Nanobody substitutions against Paenibacillus Immunity protein 50

The target is Immunity protein 50 from Paenibacillus, possibly a single domain of it. The site considered here spans several strands, a helix near the amino terminus and an adjoining loop.

Target sequence: MNKYKALISDFDQAKRNFGYLTSFNLSRGTEIEGFQVTLQITLAQSTFDYGEQLSITFTGVKDLEVGQLTGLICWLYLDITDISKDQLEDIRFKVVEYENDIFSLYCSQIAFEIIGQELM

Starting nanobody (VHH) sequence: EVQLVESGGGLVQPGGSLTLSCAASGFTISYANMAWYRQAPGKKRELVAAILVLDDTKYMDSVKGRFTISRDNAKNSVYLQMNSLRAEDTAVYYCARILAFFGNNVSWGQGTLVTVSS

A model of the two together, with the target as the first chain:
């Protein structure tokens, strides 16, 4: 399995227990940073107890489309596709939230971690 | 609680080597973006090296070929191997959890002092 397929597989496994959007942070870098756009979101396991959360960072974001962020809280469903074969050198992934159309984007990198774990 | 704890700093002669370690707790580093920064007296903090998701590594020009960033997912730790040290490498070195290579830092450690002197 190539490293991009492994990343998507591991992301899908981590995503299973997280879905309620608790933060949506969009930033643009400086001229020195090539005006790179980064989207960071957090997803919770439930609406009543955030406990652990999944933090996801999309880097090199292009063509971000955003639906209704202030509506009723809902469980996000994310589909990540490796599109490197389309010869868009700075774009690797297409990301679509497909159940509620909350957002879609293209990006060059996806990072993620579960936050709130306490290691013994 | 997210914590980053740096260690391995010390006094070393020019041309010497040190390995810095950063133990992370409160999050899993496997698919996180992590970095080392440094701050010399009277200078602004600067990015030294970053290890991005899938072990994509980036280095500032002055340390390329001399420094190597790595991580050990099983130990939830990040390392900076510093070789061929020079006086200008003297600084407090900080481990950081970052959003992007040039983006905002999310978490910082307390720092570990590296002094390169005869």
């Amino acid at each position: 399995m190539n490293k991009y397929k492994a990343l998507i597989s591991d992301f899908d496994q981590a995503k299973r227990n997280f879905g309620y959007l608790t933060s949506f942070n969009l930033s643009r870098g400086t001229e020195i940073e090539g005006f790179q756009v980064t989207l960071q979101i957090t997803l919770a396991q439930s609406t009543f107890d955030y406990g652990e959360q999944l933090s996801i960072t999309f880097t090199g974001v292009k063509d971000l489309e955003v639906g209704q962020l202030t509506g009723l809280i809902c469980w996000l469903y994310l589909d990540i596709t490796d599109i490197s074969k389309d010869q868009l050198e700075d774009i690797r992934f297409k990301v679509v939230e497909y159940e509620n159309d909350i957002f879609s984007l293209y990006c060059s990198q996806i990072a993620f971690e579960i936050i709130g774990q306490e290691l013994m | 609680e997210v914590q980053l704890v740096e260690s391995g700093g010390g006094l070393v002669q020019p041309g010497g080597s040190l390995t810095l370690s950063c133990a992370a707790s409160g999050f899993t580093i496997s698919y996180a973006n992590m970095a080392w920064y440094r701050q010399a007296p009277g200078k602004k903090r600067e990015l030294v090296a970053a290890i991005l998701v899938l072990d994509d590594t980036k280095y500032m020009d002055s340390v390329k070929g001399r420094f190597t960033i790595s991580r050990d997912n099983a130990k939830n730790s990040v390392y900076l191997q510093m070789n061929s040290l020079r006086a200008e490498d003297t600084a407090v070195y900080y481990c950081a959890r970052i959003l992007a290579f040039f983006g905002n830092n999310v978490s910082w450690g307390q720092g570990t002092l590296v002094t390169v002197s005869s």

All structures and effects on binding are computed rather than measured, and each outcome reflects how a predicted interface scores. Numbering runs sequentially along each chain and follows no antibody scheme. Every candidate is made from, and compared with, the current lead, which at first is the starting nanobody. Substitutions are always in the binder.

1. Q: What does Val106Tyr in CDR3 do? A: Computed binding goes down, and the starting design remains the current lead. Val106 has no consistent contact with the target, and the tyrosine candidate cannot be placed reliably, so the contacts do not explain the loss.

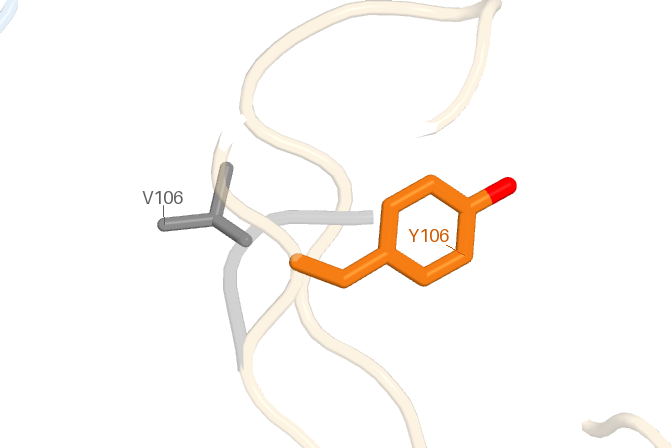
Val106Tyr is laid onto the earlier design's pose, with the old side chain gray and the new one orange; target residues, blue in other close-ups, are too distant to be drawn. These views use one predicted model apiece and draw its polar contacts as dashes; the text goes by what most predictions agree on, which may be fewer bonds.

2. Q: How does Val53Pro in CDR2 fare? A: It scores above the starting design and becomes the current lead. Valine rests against target Gln109, while proline reaches both Gln109 and Ala111. In CDR1, binder Thr28 gains hydrogen bonding to the backbone of target Ile114, and binder Ala32 meets target Glu113. Proline restricts the backbone and may hold CDR2 in a shape that suits this strand.

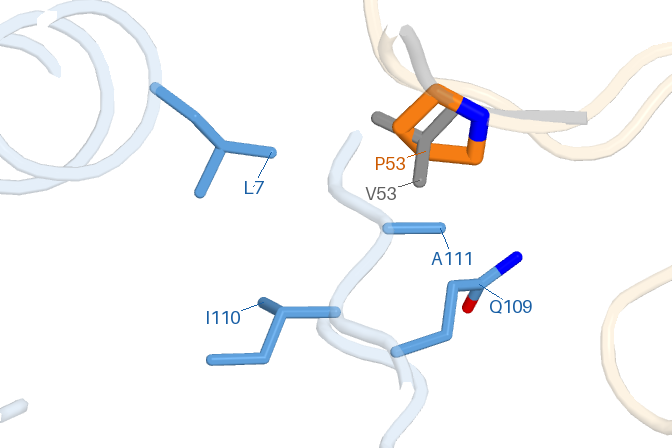
Val53Pro is shown with target Leu7, Gln109, Ile110 and Ala111.

3. Q: What follows from Tyr31Val in CDR1? A: The substitution is predicted to be very damaging, so Tyr31 stays. The tyrosine lies against target Leu7, Asp10 and Phe112, hydrogen-bonds to Asp10 and pairs its backbone with that of Phe112. With valine, no dependable complex emerges. A short side chain without a hydroxyl probably cannot bridge the helix and strand as tyrosine does.

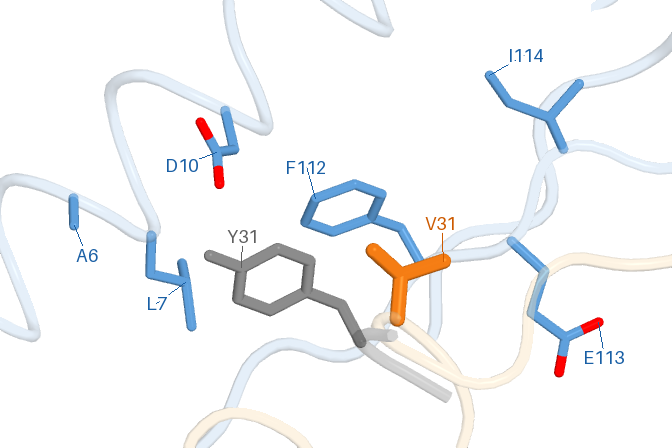
Tyr31Val is laid onto the earlier pose, near target Leu7, Asp10 and Phe112.

4. Q: How does Asn33Gly in CDR1 compare with the current lead? A: It scores far below and is set aside. Asn33 hydrogen-bonds to target Gln109, whereas the glycine candidate has no well-defined position on the target. Removing the side chain may leave a gap and make the loop more flexible.

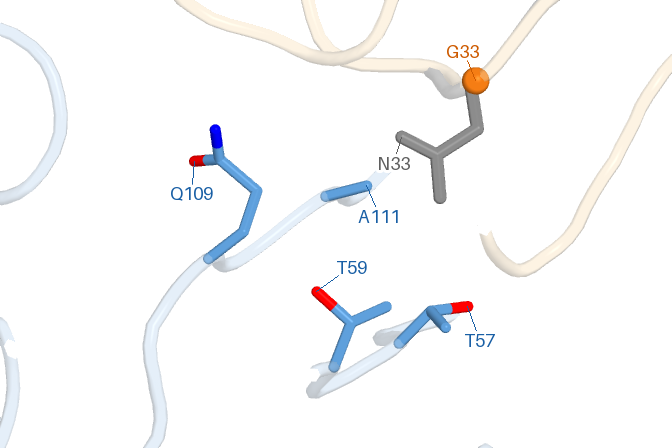
Asn33Gly is shown with target Thr57, Thr59, Gln109 and Ala111.

5. Q: What does Asn33Ile do at the same position? A: Computed binding goes up, and this candidate becomes the current lead. The hydrogen bond to target Gln109 gives way to packing against target Thr57 and Ala111, whose methyl groups plausibly suit a nonpolar neighbor. The nanobody also shifts: its Pro53 backbone hydrogen-bonds to target Gln109, and its Leu99 settles against target Glu113 and Ile115. Binder Gly26, Phe27 and Thr28 give up contacts farther along that strand, so the gain may reflect the whole rearrangement.

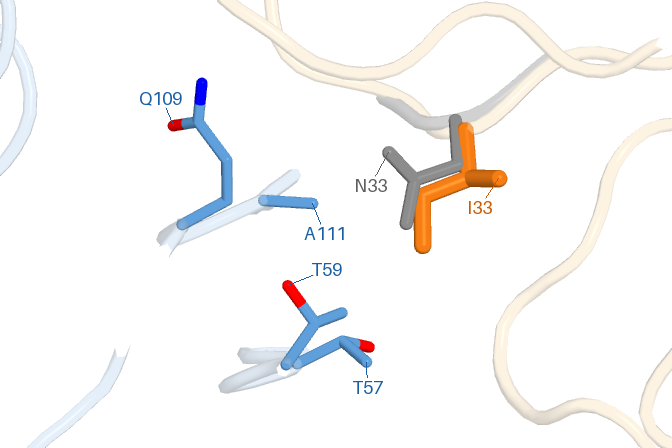
Asn33Ile is shown with target Thr57, Thr59, Gln109 and Ala111.

6. Q: What is the effect of Leu99Phe in CDR3? A: It is predicted to weaken binding, and leucine is retained. Both residues make a backbone hydrogen bond to target Thr57 and lie against target Glu113 and Ile115. The unchanged contacts leave the result unexplained, though the larger, flat ring may fit less comfortably.

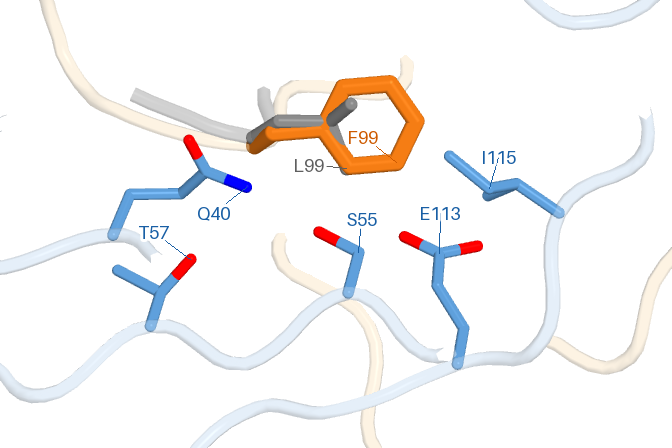
Leu99Phe is shown with target Gln40, Ser55, Thr57, Glu113 and Ile115.

7. Q: Where does Thr28Leu in CDR1 rank? A: It scores below the current lead and is dropped. Either side chain only grazes target Glu113. Elsewhere, binder Asp56 gains a hydrogen bond to target Gln109, while binder Phe101 loses contact with target Glu33. Nothing at position 28 itself clearly accounts for the decline.

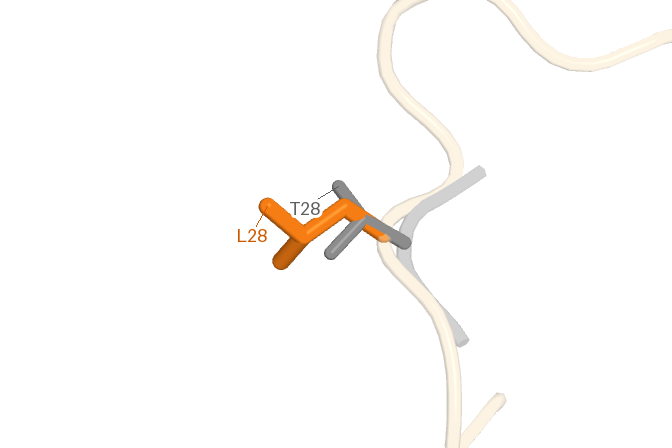
Thr28Leu is shown with no target residue near enough to be drawn.

8. Q: What happens when Lys58Tyr in CDR2 is combined with Phe102Asn in CDR3? A: The pair is predicted to be tolerated, with about the same result as the current lead, which stays. Lys58 only brushes target Ile32, whereas tyrosine rests on both Ile32 and Glu33. Phe102 sits against target Ser27, which asparagine hardly reaches. Binder Leu54 and Asp56 also gain contacts with target Gln109. Gains and losses may cancel, or neither substitution may matter much.

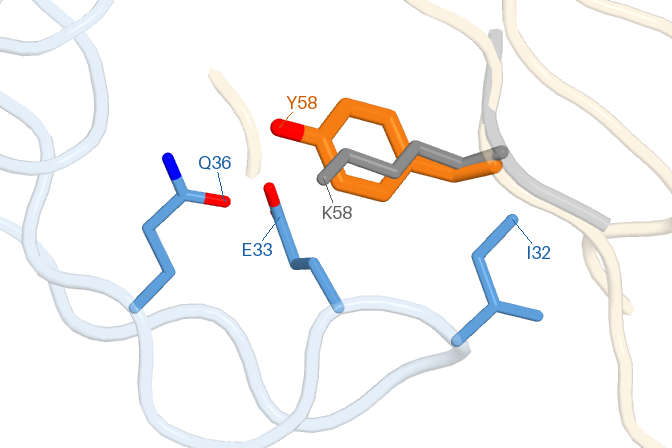
Lys58Tyr is shown with target Ile32, Glu33 and Gln36.

9. Q: How does Tyr31Val in CDR1 fare now that the binder carries Ile33? A: Computed binding again goes down sharply, and tyrosine is kept. In the shifted pose, Tyr31 still engages target Leu7, Asp10 and Phe112 with the same hydrogen bonds, and the valine candidate again lacks a trustworthy placement. The same result in both backgrounds suggests that this tyrosine is an anchor.

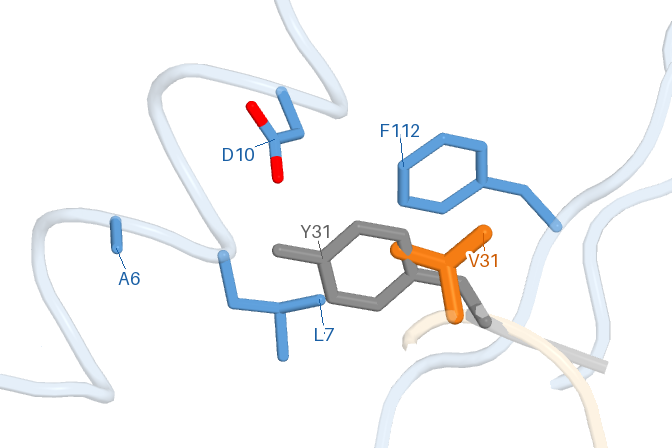
Tyr31Val is shown with target Ala6, Leu7, Asp10 and Phe112.

10. Q: What does Leu54Asp in CDR2 do? A: It is predicted to weaken binding greatly and is not carried forward. Leu54 nestles against Lys3, Tyr4 and Leu7 of the target helix, while the arrangement with aspartate is uncertain. Despite the lysine, this patch appears to favor nonpolar packing, and burying a carboxylate there would probably be costly.

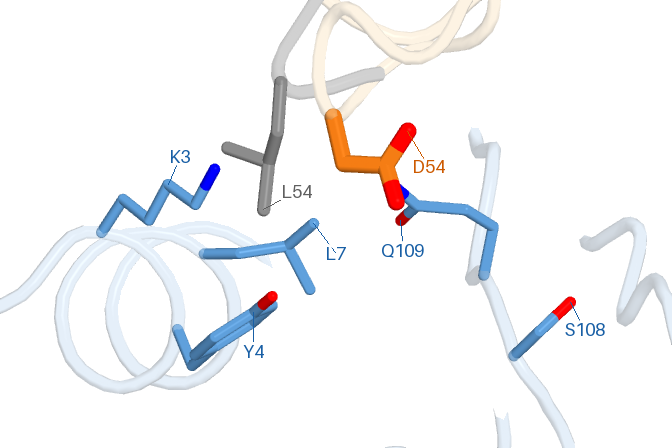
Leu54Asp is laid onto the earlier pose, near target Lys3, Tyr4 and Leu7.

11. Q: How do Asp56Glu and Lys58Tyr, both in CDR2, perform together? A: Computed binding is essentially unchanged, and the current lead stands. Asp56 has only a glancing contact with target Gln109, while the longer glutamate forms a salt bridge with target Arg92. Tyr58 lies against target Ile32 and Gly34, where lysine just skims Ile32. Binder Leu99 gains contact with target Ser55, and binder Phe101 loses target Glu33. Added contacts evidently need not improve the prediction.

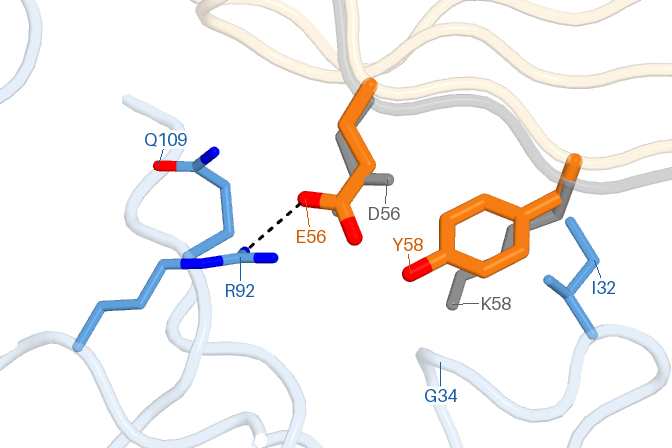
Asp56Glu and Lys58Tyr are shown with target Ile32, Gly34, Arg92 and Gln109.

12. Q: What comes of Leu99Ile in CDR3? A: The candidate scores below the current lead, so Leu99 stays. The backbone hydrogen bond to target Thr57 survives, but the side chain trades target Glu113 and Ile115 for Gln40. Binder Asp56 gains a hydrogen bond to target Gln109 without making up the difference. Taken with the phenylalanine result, this suggests that leucine's shape matters beyond its being hydrophobic.

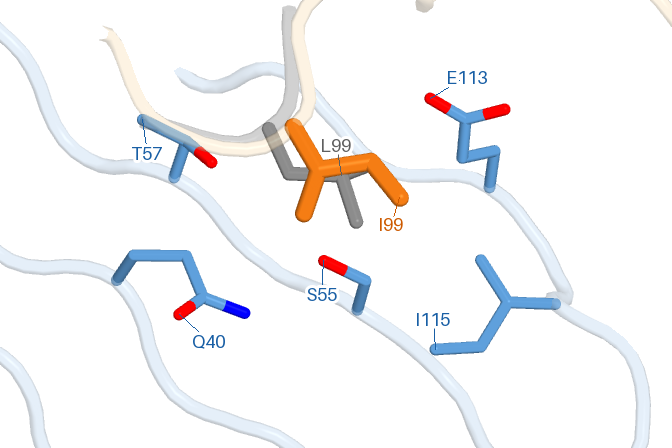
Leu99Ile is shown with target Gln40, Ser55, Thr57, Glu113 and Ile115.

13. Q: What is the outcome of Ala32Lys in CDR1? A: It is predicted to be severely damaging, and alanine is kept. Ala32 lightly touches target Ala111, Phe112 and Glu113, and the lysine candidate yields no reliable pose. Although lysine could in principle pair with that glutamate, there is probably too little room for it so close to the strand.

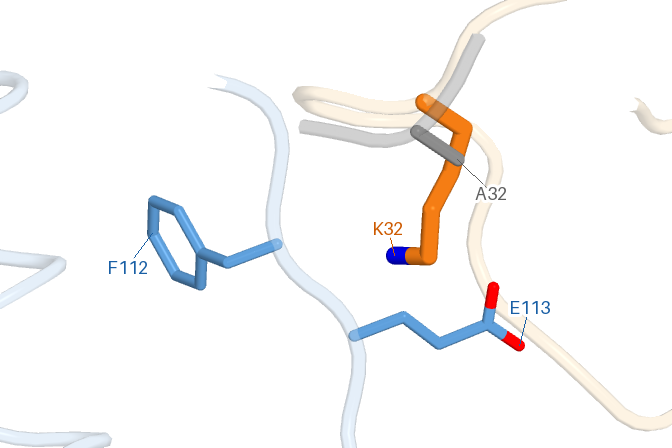
Ala32Lys is shown with target Phe112 and Glu113.

14. Q: How does Ile33Leu in CDR1 fare alongside Val106Tyr in CDR3? A: The pair is predicted to be advantageous, and both substitutions enter the current lead. Ile33 contacts target Thr57 and Ala111, whereas Leu33 meets the ring of target Phe35. Neither residue at position 106 has a lasting target contact, and binder Phe101 loses target Glu33. Leucine against an aromatic ring is a plausible source of the gain, especially as Val106Tyr alone scores below the starting design. However, neither substitution is tested separately in this background, so the credit cannot be assigned.

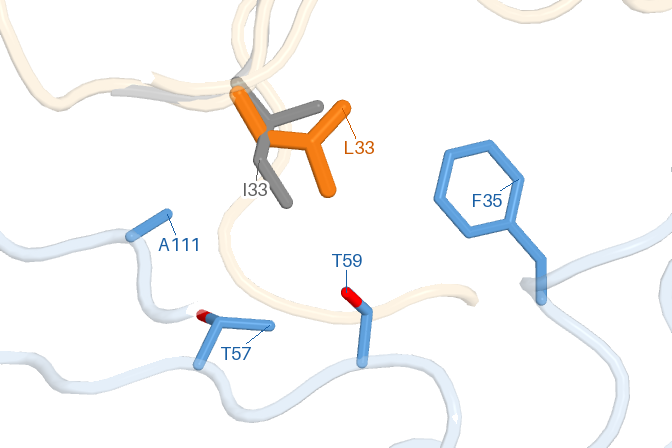
Ile33Leu is shown with target Phe35, Thr57, Thr59 and Ala111.

15. Q: What do Phe102Asn and Asn105Ile in CDR3 do together? A: The candidate scores about level with the current lead and is not adopted. Phe102 covers target Asn25 and Ser27, while asparagine keeps only Ser27. Position 105 has no regular target partner either way. Binder Leu33 moves from target Phe35 to Thr57 and Ala111, binder Leu47 and Ala50 also lose Phe35, and binder Asp61 approaches the like-charged target Glu31. The interface seems able to absorb these changes.

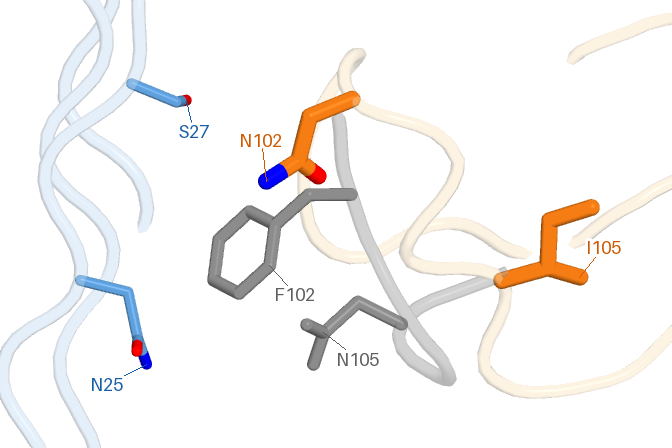
Phe102Asn and Asn105Ile are shown with target Asn25 and Ser27.

16. Q: What results from Leu54Arg with Asp56Gly in CDR2? A: Computed binding goes down steeply, and neither is kept. In the current lead, Leu54 rests on target Lys3, Tyr4 and Leu7, while Asp56 forms a salt bridge with target Arg92 and a hydrogen bond with target Gln109. The candidate cannot be positioned with confidence. Arginine would bring positive charge near target Lys3, and glycine removes the acidic side chain, so either or both could be responsible.

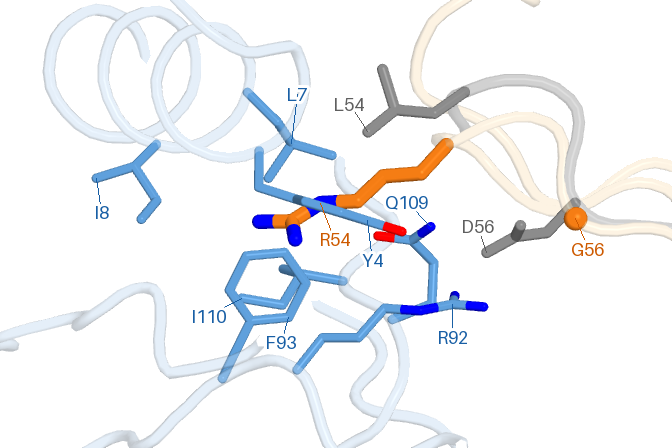
Leu54Arg and Asp56Gly are laid onto the earlier pose, near target Tyr4, Leu7, Arg92 and Gln109.

17. Q: Where does Ala50Lys in CDR2 rank? A: It scores far below the current lead, so alanine stays. Ala50 sits against target Phe35, but lysine finds no stable partner on the target, and binder Leu33, Leu47 and Leu52 all lose that ring too. The long, charged side chain probably disrupts this hydrophobic cluster. Candidate 15 tolerates a partial loss of these contacts, so crowding or charge may add to the cost here.

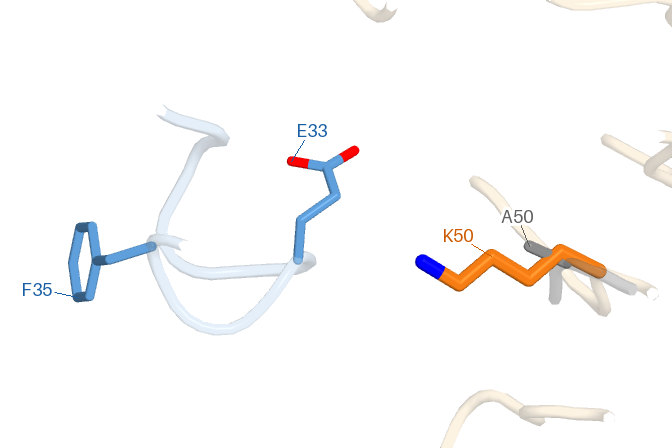
Ala50Lys is shown with target Glu33 and Phe35.

18. Q: What is the effect of Phe27Tyr in CDR1 with Leu99Val in CDR3? A: Together they are predicted to weaken binding greatly, and the current lead is unchanged. Phe27 makes only faint contact with target Glu113, while Leu99 lies against target Glu113 and Ile115 and hydrogen-bonds through its backbone to target Thr57. No convincing complex is obtained for the candidate. A poor fit of the shorter valine would agree with the other results at position 99, but the tyrosine may also contribute.

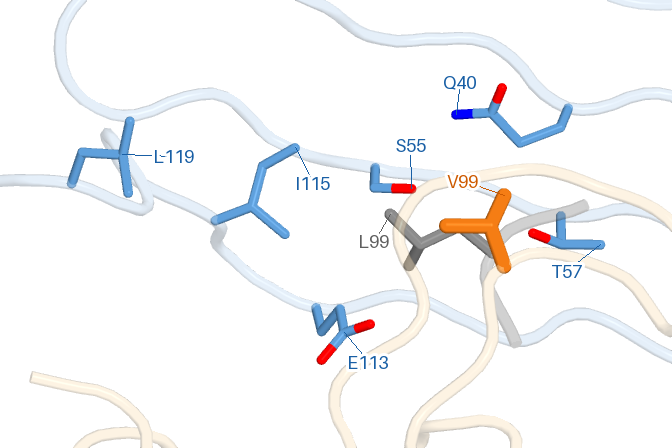
Leu99Val is shown with target Gln40, Ser55, Thr57, Glu113, Ile115 and Leu119.

The best design overall is candidate 14, which differs from the start by Asn33Leu, Val53Pro and Val106Tyr. It scores far above the starting nanobody, and its interface is predicted with moderate confidence.

Final sequence: EVQLVESGGGLVQPGGSLTLSCAASGFTISYALMAWYRQAPGKKRELVAAILPLDDTKYMDSVKGRFTISRDNAKNSVYLQMNSLRAEDTAVYYCARILAFFGNNYSWGQGTLVTVSS

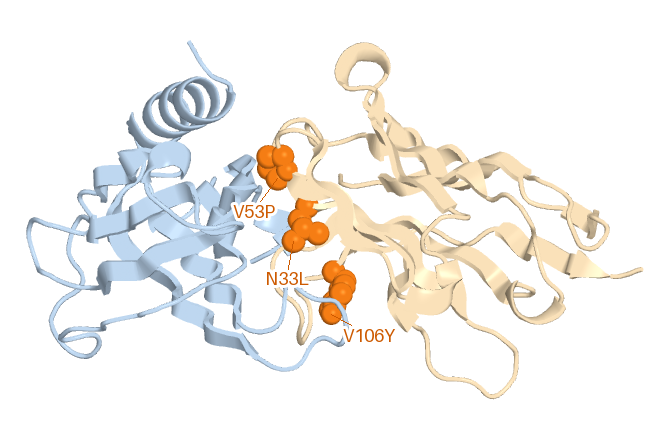
The whole final complex is shown with the target pale blue, the binder pale orange and the side chains from Asn33Leu, Val53Pro and Val106Tyr as orange spheres.

Against the target helix, the predictions favor tyrosine at binder position 31, spanning target Leu7, Asp10 and the nearby strand residue Phe112, and leucine at 54, against target Lys3, Tyr4 and Leu7. Along the strands, they favor proline at 53, beside target Gln109 and Ala111, and leucine at 99, against target Glu113 and Ile115. Binder position 33 does best with a sizable aliphatic side chain, either isoleucine or, in the company of Tyr106, leucine.

In the final model, target Phe35 is surrounded by a largely nonpolar group that includes binder Leu33, Leu47, Ala50, Leu52 and Phe101. Binder Asp56 and Arg97 form salt bridges with target Arg92 and Glu113, respectively, though no candidate isolates their value. Binder positions 58, 102 and 105 appear more permissive, on the evidence of paired substitutions.

The predictions argue against lysine in place of the small alanines at binder positions 32 and 50, charge at 54, valine at 31 and glycine at 33. They also disfavor exchanging Leu99 for phenylalanine or isoleucine, where a similar chemistry does not appear to make up for a different shape.